# Designing an antibody against a Bacillaceae group-specific protein

The target is a group-specific protein from Bacillaceae: MFQDALRENVGSFVQIITAIDVINGTLLAVTDAAAVVRTSSSYGEPTDVTIPLVSITYVRIFSGVE

The starting antibody Fv, numbered sequentially along each chain: VH: QVQLQESGPGLVKPSETLSLTCTVSGGSISNSNVIWGWIRQPPGKGLEWIGSIDYSGGTAYNPSLKSRVTISVDTSKNQFSLKMNSMTAADTAVYYCARLDFIYDYSDNVIESAGFQYWGQGTLVTVSS VL: QSALTQPPSVSGAPGQRVAISCTGSSANIGGGNLVHWYQQLPRTAPKLLIYGNSNRPSGVPDRFSGSQSGTSASLVITGLQPEDEADYFCQSADRSLRGLVFGTGTKVTVL

A model of the two together, with the target as the first chain:
């Protein structure tokens, strides 16, 4: 279960590769349509990226590591 | 066995809109572990990804086509569809629907695409000049 | 533009080994994007042959193998059979083109 497996890991540091992007950060939420990941911004403030689940090709989950 | 079948007109006039439907049988389109895609192939040429949709209606599109493409899903009919506006001779191609599967490897903590495992037979769409 | 370049054709006698390269860049294979391979027999839909760089789906003979190194991938066919005569495409994702991309395709001819 792709979406269920991802939901089980909310709070973990993840690398998500999409068809167009590579996003690294803390997985904050998984909805029926999207994953929300908190990353660092160029201004030093974290930013939240909403990633459509349909665009995801690869997820690595880092248990116990950020 | 999951099967996909494209349907729609084989001939489209220039500047008009292509409308294709993919009917899924032997499985449910409401599968949260897969993504449904449209891919095309001009005669004698390579494959081009058009876009993808999940059962909730979330879409991703090839940016070179995005301004002309709409992909939709109808879970009650077990179908997903492609509309492409402003067709030209360059859009003449075999159009495929396909299903992209995922695998979760718990030992490596990786969820990865397993590629397009299921394809329709394809339908030739000719844009008359 | 195609981001994944393959040789237009390769050939071999039955029983020989052939290799098909898929040459990419840091925007695709070199950026950690997975490579999938498809076989396309004449007038048929593509068939998944290799996924995730090196994994074979059930039903694909072990004479087909895939690998990835740096910005490139390779499909190897050992013990070439007449039924392996087909077109072969690699596929990945490309950040510059912002989407899924297929290689230029390779025709394998069995002599």

Every structure and effect described here comes from comparing computer predictions, and none has been measured.

## The heavy chain and the target's N-terminus

What happens when CDR-H3 takes both heavy Y104→E and heavy N109→S? The variant is predicted to bind more weakly than the reference, meaning the best design so far. In the reference, heavy Y104 rests against target A5, while heavy N109 packs on target I61 and pairs with its backbone. The variant has no reliable placement on the target. Bringing a charge near a nonpolar side chain may be costly, but either substitution could be responsible.

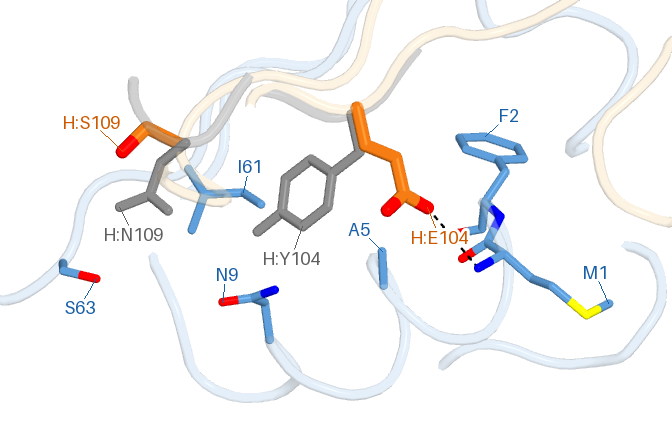
Heavy Y104→E and N109→S near target A5 and I61, with old side chains in gray, new ones in orange and target residues in blue. The close-ups each come from a single predicted structure, whose polar contacts are dashed; the text counts only contacts that most of the models share.

Does heavy S32→Q in CDR-H1 make a difference? Computed binding stays about level. Both side chains lie against Q3 in the target's N-terminal helix, and the glutamine variant adds a backbone hydrogen bond with it, for no evident gain. The starting design remains the reference.

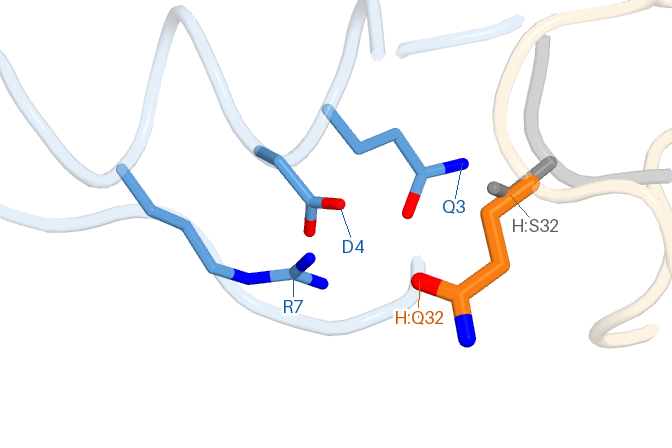
Heavy S32→Q with target Q3, D4 and R7.

And heavy S32→T together with heavy N33→T? The modelled interface deteriorates. Besides the contact between heavy S32 and target Q3, this alters heavy N33, which packs on target M1 and F2 and hydrogen-bonds to the F2 backbone. Threonine might not reach that backbone as asparagine does, though the variant's pose is too uncertain to tell.

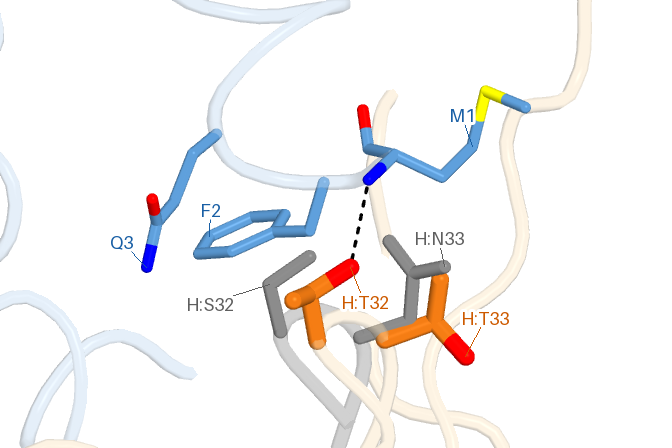
Heavy S32→T and N33→T beside target M1, F2 and Q3.

## The light chain and CDR-H2

How does light L100→V in CDR-L3 fare? It is computed to be unfavorable. The leucine only grazes target A19 and T57, yet with valine the complex cannot be modelled with confidence. Such faint contacts do not explain the loss.

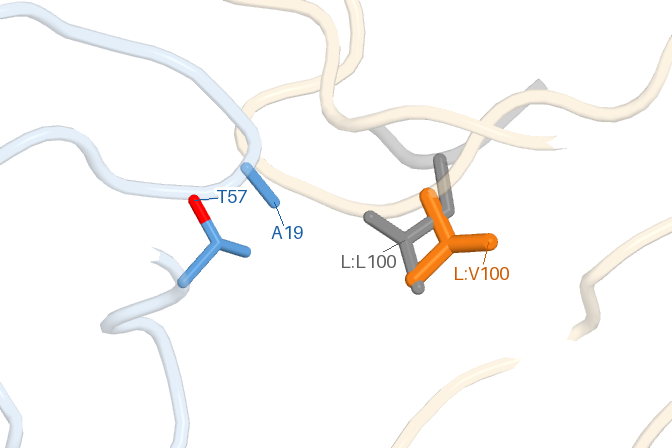
Light L100→V, laid onto the reference pose, with target A19 and T57.

What about heavy Y55→W in CDR-H2? Computed binding goes down. The tyrosine just brushes target Q3 and D32, and the tryptophan variant finds no dependable pose. A larger ring without the hydroxyl may be a poor match for these polar neighbors.

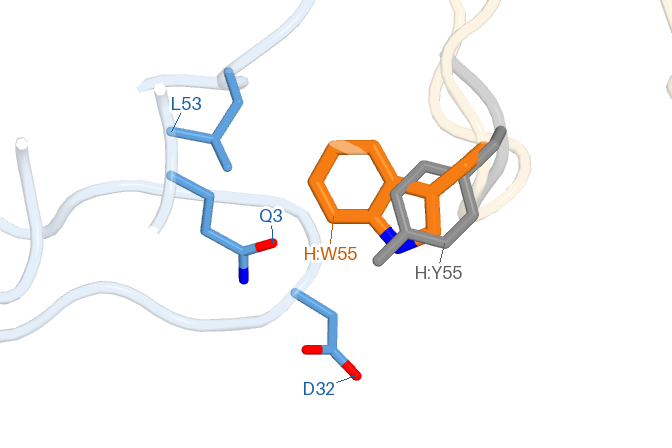
Heavy Y55→W near target Q3, D32 and L53.

How does CDR-L1 respond to light N33→Y with light L34→G? The pair is predicted to weaken binding. Light N33 makes only glancing contact with target I17 and T18, whereas light L34 packs against the target's Y58. Glycine removes that hydrophobic side chain, a plausible cost, but the added tyrosine could also be why no clear pose emerges.

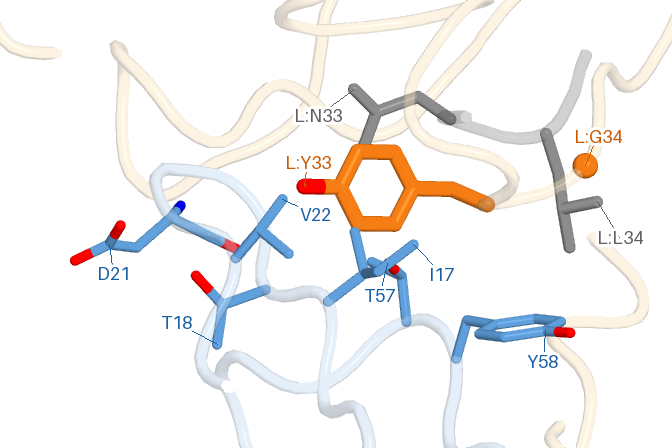
Light N33→Y and L34→G, laid onto the reference pose, near target I17, T18 and Y58.

## The CDR3 loops and their surroundings

What does heavy F102→I do in CDR-H3? The modelled interface gets worse, and the binder's placement becomes uncertain. The phenylalanine touches target F2, I56 and T57, bridging the N-terminal helix and the start of a strand. Isoleucine is also hydrophobic, so the ring's reach and flat shape probably matter.

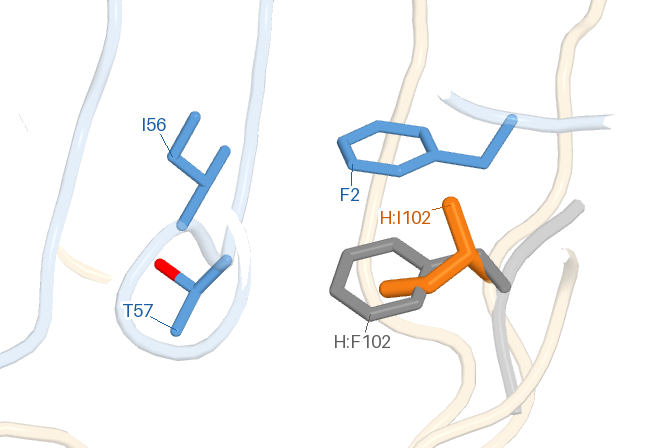
Heavy F102→I with target F2, I56 and T57.

What follows from combining heavy G58→V in CDR-H2 with heavy V110→I in CDR-H3? Computed binding falls. Heavy G58 sits at the fringe of target V54, and heavy V110 packs on target Y58 and R60, which project from the same face of a strand. Both substitutions add bulk, but without a trustworthy pose neither can be singled out.

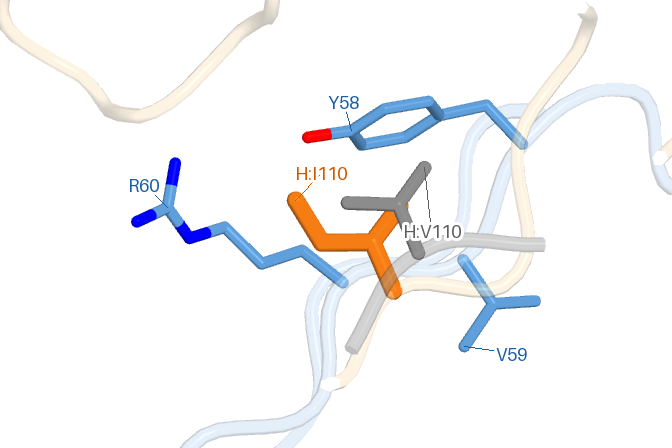
Heavy V110→I beside target Y58, V59 and R60.

Next, how does light R98→Y in CDR-L3 compare? This substitution is computed to be unfavorable. The arginine packs on I20 in a target loop, and no convincing complex is predicted with tyrosine. A long, flexible side chain may settle against I20 more easily than a rigid ring.

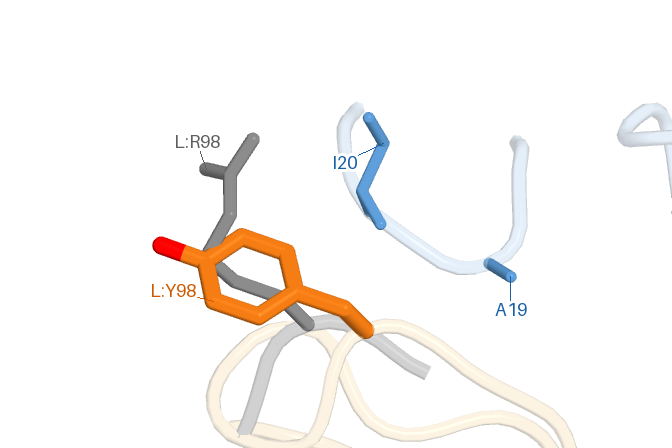
Light R98→Y near target A19 and I20.

What if heavy I111→F accompanies light R98→I? The variant is predicted to bind more weakly, and its pose is unresolved. In the reference, heavy I111 packs among target F2, L6 and V59 and pairs with the V59 backbone. Since replacing light R98 has already proved costly alone, losing that arginine could account for the result, leaving the phenylalanine's effect unknown.

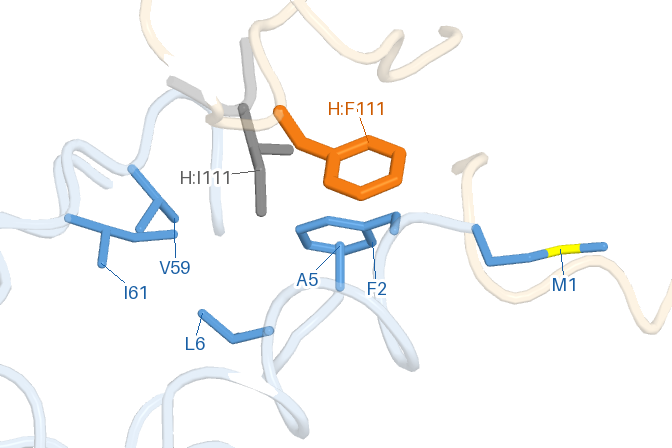
Heavy I111→F, laid onto the reference pose, among target F2, A5, L6 and V59.

What comes of light R95→K, also in CDR-L3? The modelled interface deteriorates. The arginine lies against the target's acidic D21, while the lysine variant cannot be placed reliably. Both are positively charged, which suggests that arginine's length or broad guanidinium group matters beyond charge.

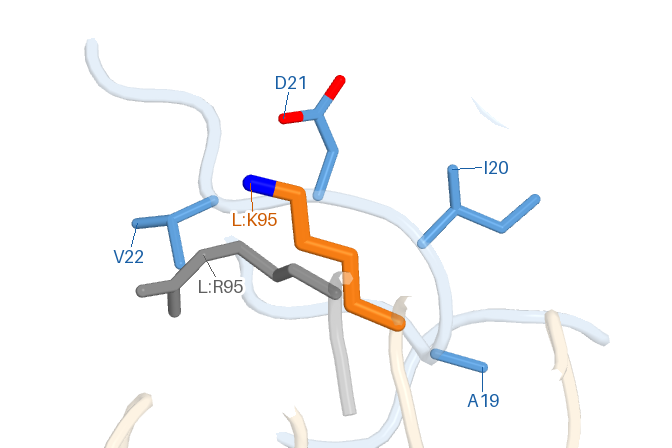
Light R95→K with target A19, I20, D21 and V22.

## CDR-H1 and CDR-H2

What is the effect of heavy N33→F? Computed binding drops, and no well-defined pose remains. Although target M1 and F2 are hydrophobic, a phenyl ring cannot reproduce the asparagine's hydrogen bond to the F2 backbone. Together with the threonine variant, this suggests that the small amide suits the spot.

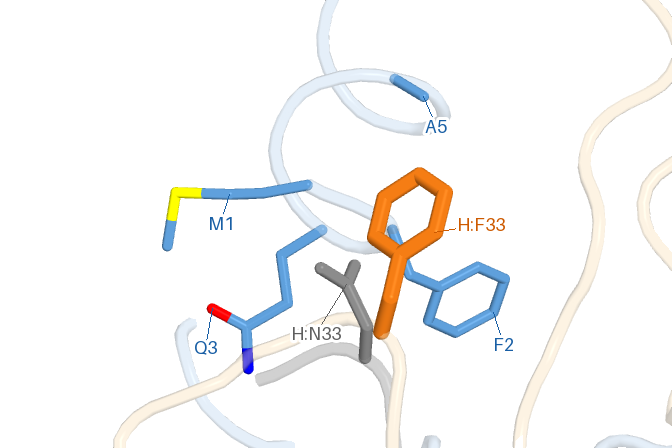
Heavy N33→F beside target M1, F2, Q3 and A5.

How about heavy G58→N? Predicted binding is essentially unchanged. Where glycine merely skims target V54, asparagine hydrogen-bonds to the backbone of target D32 and packs on A33. There is room for a side chain, then, but these contacts bring no net benefit, and the starting design is still the reference.

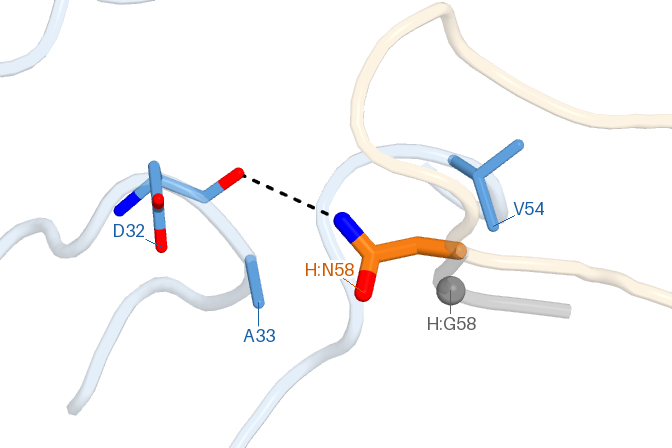
Heavy G58→N with target D32, A33 and V54.

## The target's T57–I61 strand and the nearby loops

Where does heavy E112→I with heavy S113→A in CDR-H3 lead? The modelled interface improves greatly. The glutamate scarcely meets target T57 and Y58, whereas isoleucine packs on Y58. Alanine keeps the serine's packing and backbone pairing with target T57, although heavy F102 loses touch with that residue.

Less polar side chains may be easier to bury against this strand, and isoleucine generally favors an extended backbone. Neither substitution is tested alone, so the credit belongs to the pair. Both are carried forward in the new reference.

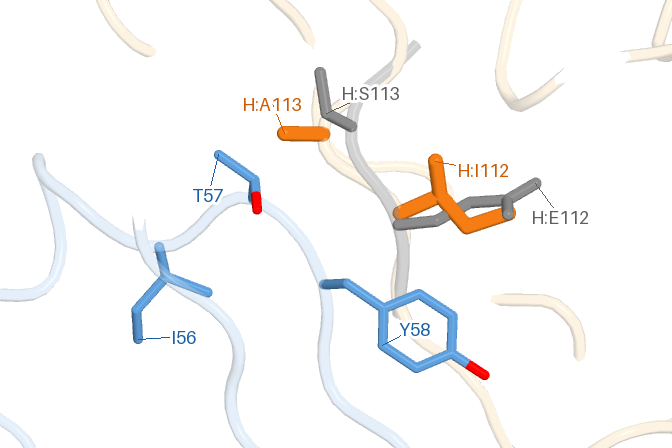
Heavy E112→I and S113→A along target I56, T57 and Y58.

On this background, what do heavy G58→Q and heavy Y104→H do? The variant is predicted to bind far more weakly. Glutamine packs on target P52 and V54, and histidine keeps the tyrosine's contact with target A5. Elsewhere, light R95 gains a backbone hydrogen bond with target A19, but heavy I111 stops packing on target V59. That loosening along the strand may contribute, though the contacts do not fully explain so large a drop or show which substitution causes it.

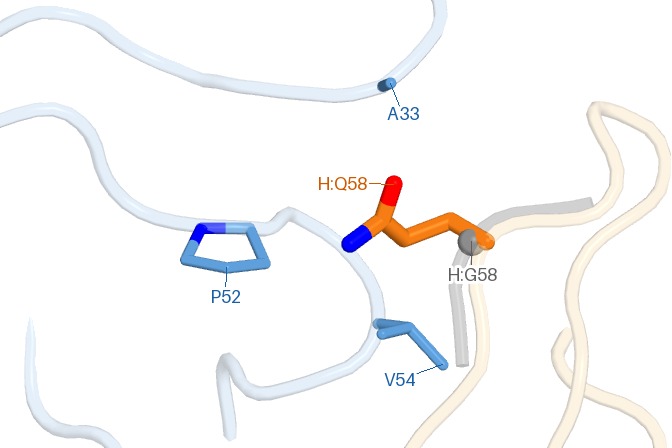
Heavy G58→Q near target A33, P52 and V54.

Does heavy Y55→H shift the balance? Computed binding holds roughly steady. In the current reference the tyrosine hydrogen-bonds to target D32, and histidine bonds to target Q3 instead. One polar contact seems to stand in for the other, and the reference keeps its tyrosine.

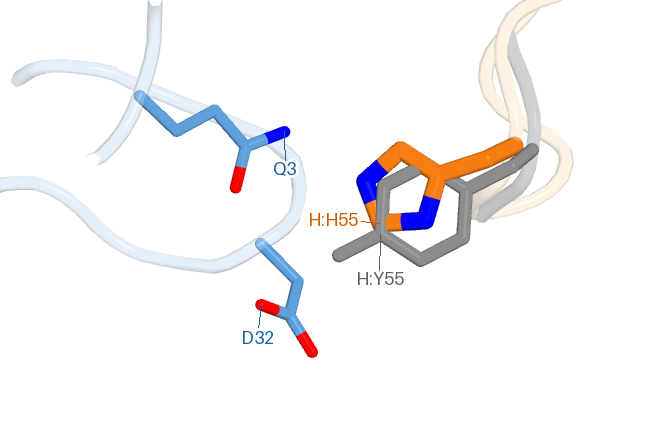
Heavy Y55→H with target Q3 and D32.

What does heavy I111→W bring? This variant is predicted to bind more tightly. The isoleucine packs on target F2 and V59. Tryptophan gives up the V59 packing but preserves the backbone pairing, and spreads across target M1, F2 and A5. Its broad ring probably covers this nonpolar patch more fully.

The surroundings adjust too. Heavy Y55 now packs on target D32, and light R95 pairs with the backbone of target A19. Packing disappears between heavy N33 and target F2, heavy Y104 and target A5, and heavy I112 and target Y58. The tryptophan is carried forward.

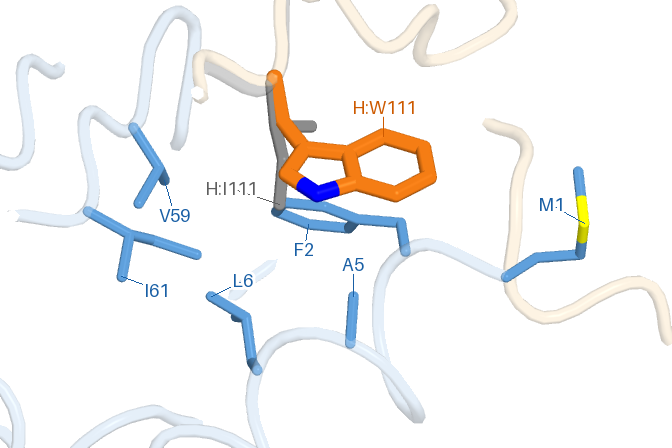
Heavy I111→W among target M1, F2, A5, L6 and V59.

## What this target wants from a binder

The best design carries heavy I111→W, E112→I and S113→A. It has a confidently modelled interface and is predicted to bind far more tightly than the start.

Its sequence is: VH: QVQLQESGPGLVKPSETLSLTCTVSGGSISNSNVIWGWIRQPPGKGLEWIGSIDYSGGTAYNPSLKSRVTISVDTSKNQFSLKMNSMTAADTAVYYCARLDFIYDYSDNVWIAAGFQYWGQGTLVTVSS VL: QSALTQPPSVSGAPGQRVAISCTGSSANIGGGNLVHWYQQLPRTAPKLLIYGNSNRPSGVPDRFSGSQSGTSASLVITGLQPEDEADYFCQSADRSLRGLVFGTGTKVTVL

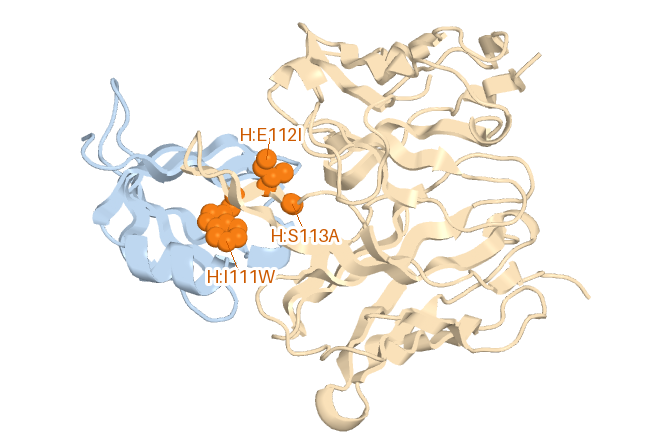
The final complex, with the target in pale blue, the binder in pale orange and the side chains that differ from the start as orange spheres.

The predictions favor a CDR-H3 that runs along the target's strand, with heavy N109, W111 and A113 pairing with the backbone of target I61, V59 and T57. They favor a large aromatic at heavy 111 over target M1, F2 and A5, and phenylalanine at heavy 102 against target F2 and I56. At heavy 112 and 113, nonpolar isoleucine and alanine are preferred as a pair, even though the isoleucine's contact with target Y58 does not persist. That tyrosine is covered by heavy V110 and light L34.

Around this core, the models favor asparagine at heavy 33 for the target's F2 backbone, and arginines at light 95 and 98 against the A19–I20 loop. Heavy 32, 55 and 58 tolerate certain polar replacements without a predicted gain.

The substitutions to avoid, each computed to be unfavorable alone, are heavy N33→F, Y55→W and F102→I, and light R95→K, R98→Y and L100→V. Several look conservative, so a similar side chain is no guarantee of similar predicted binding on this surface.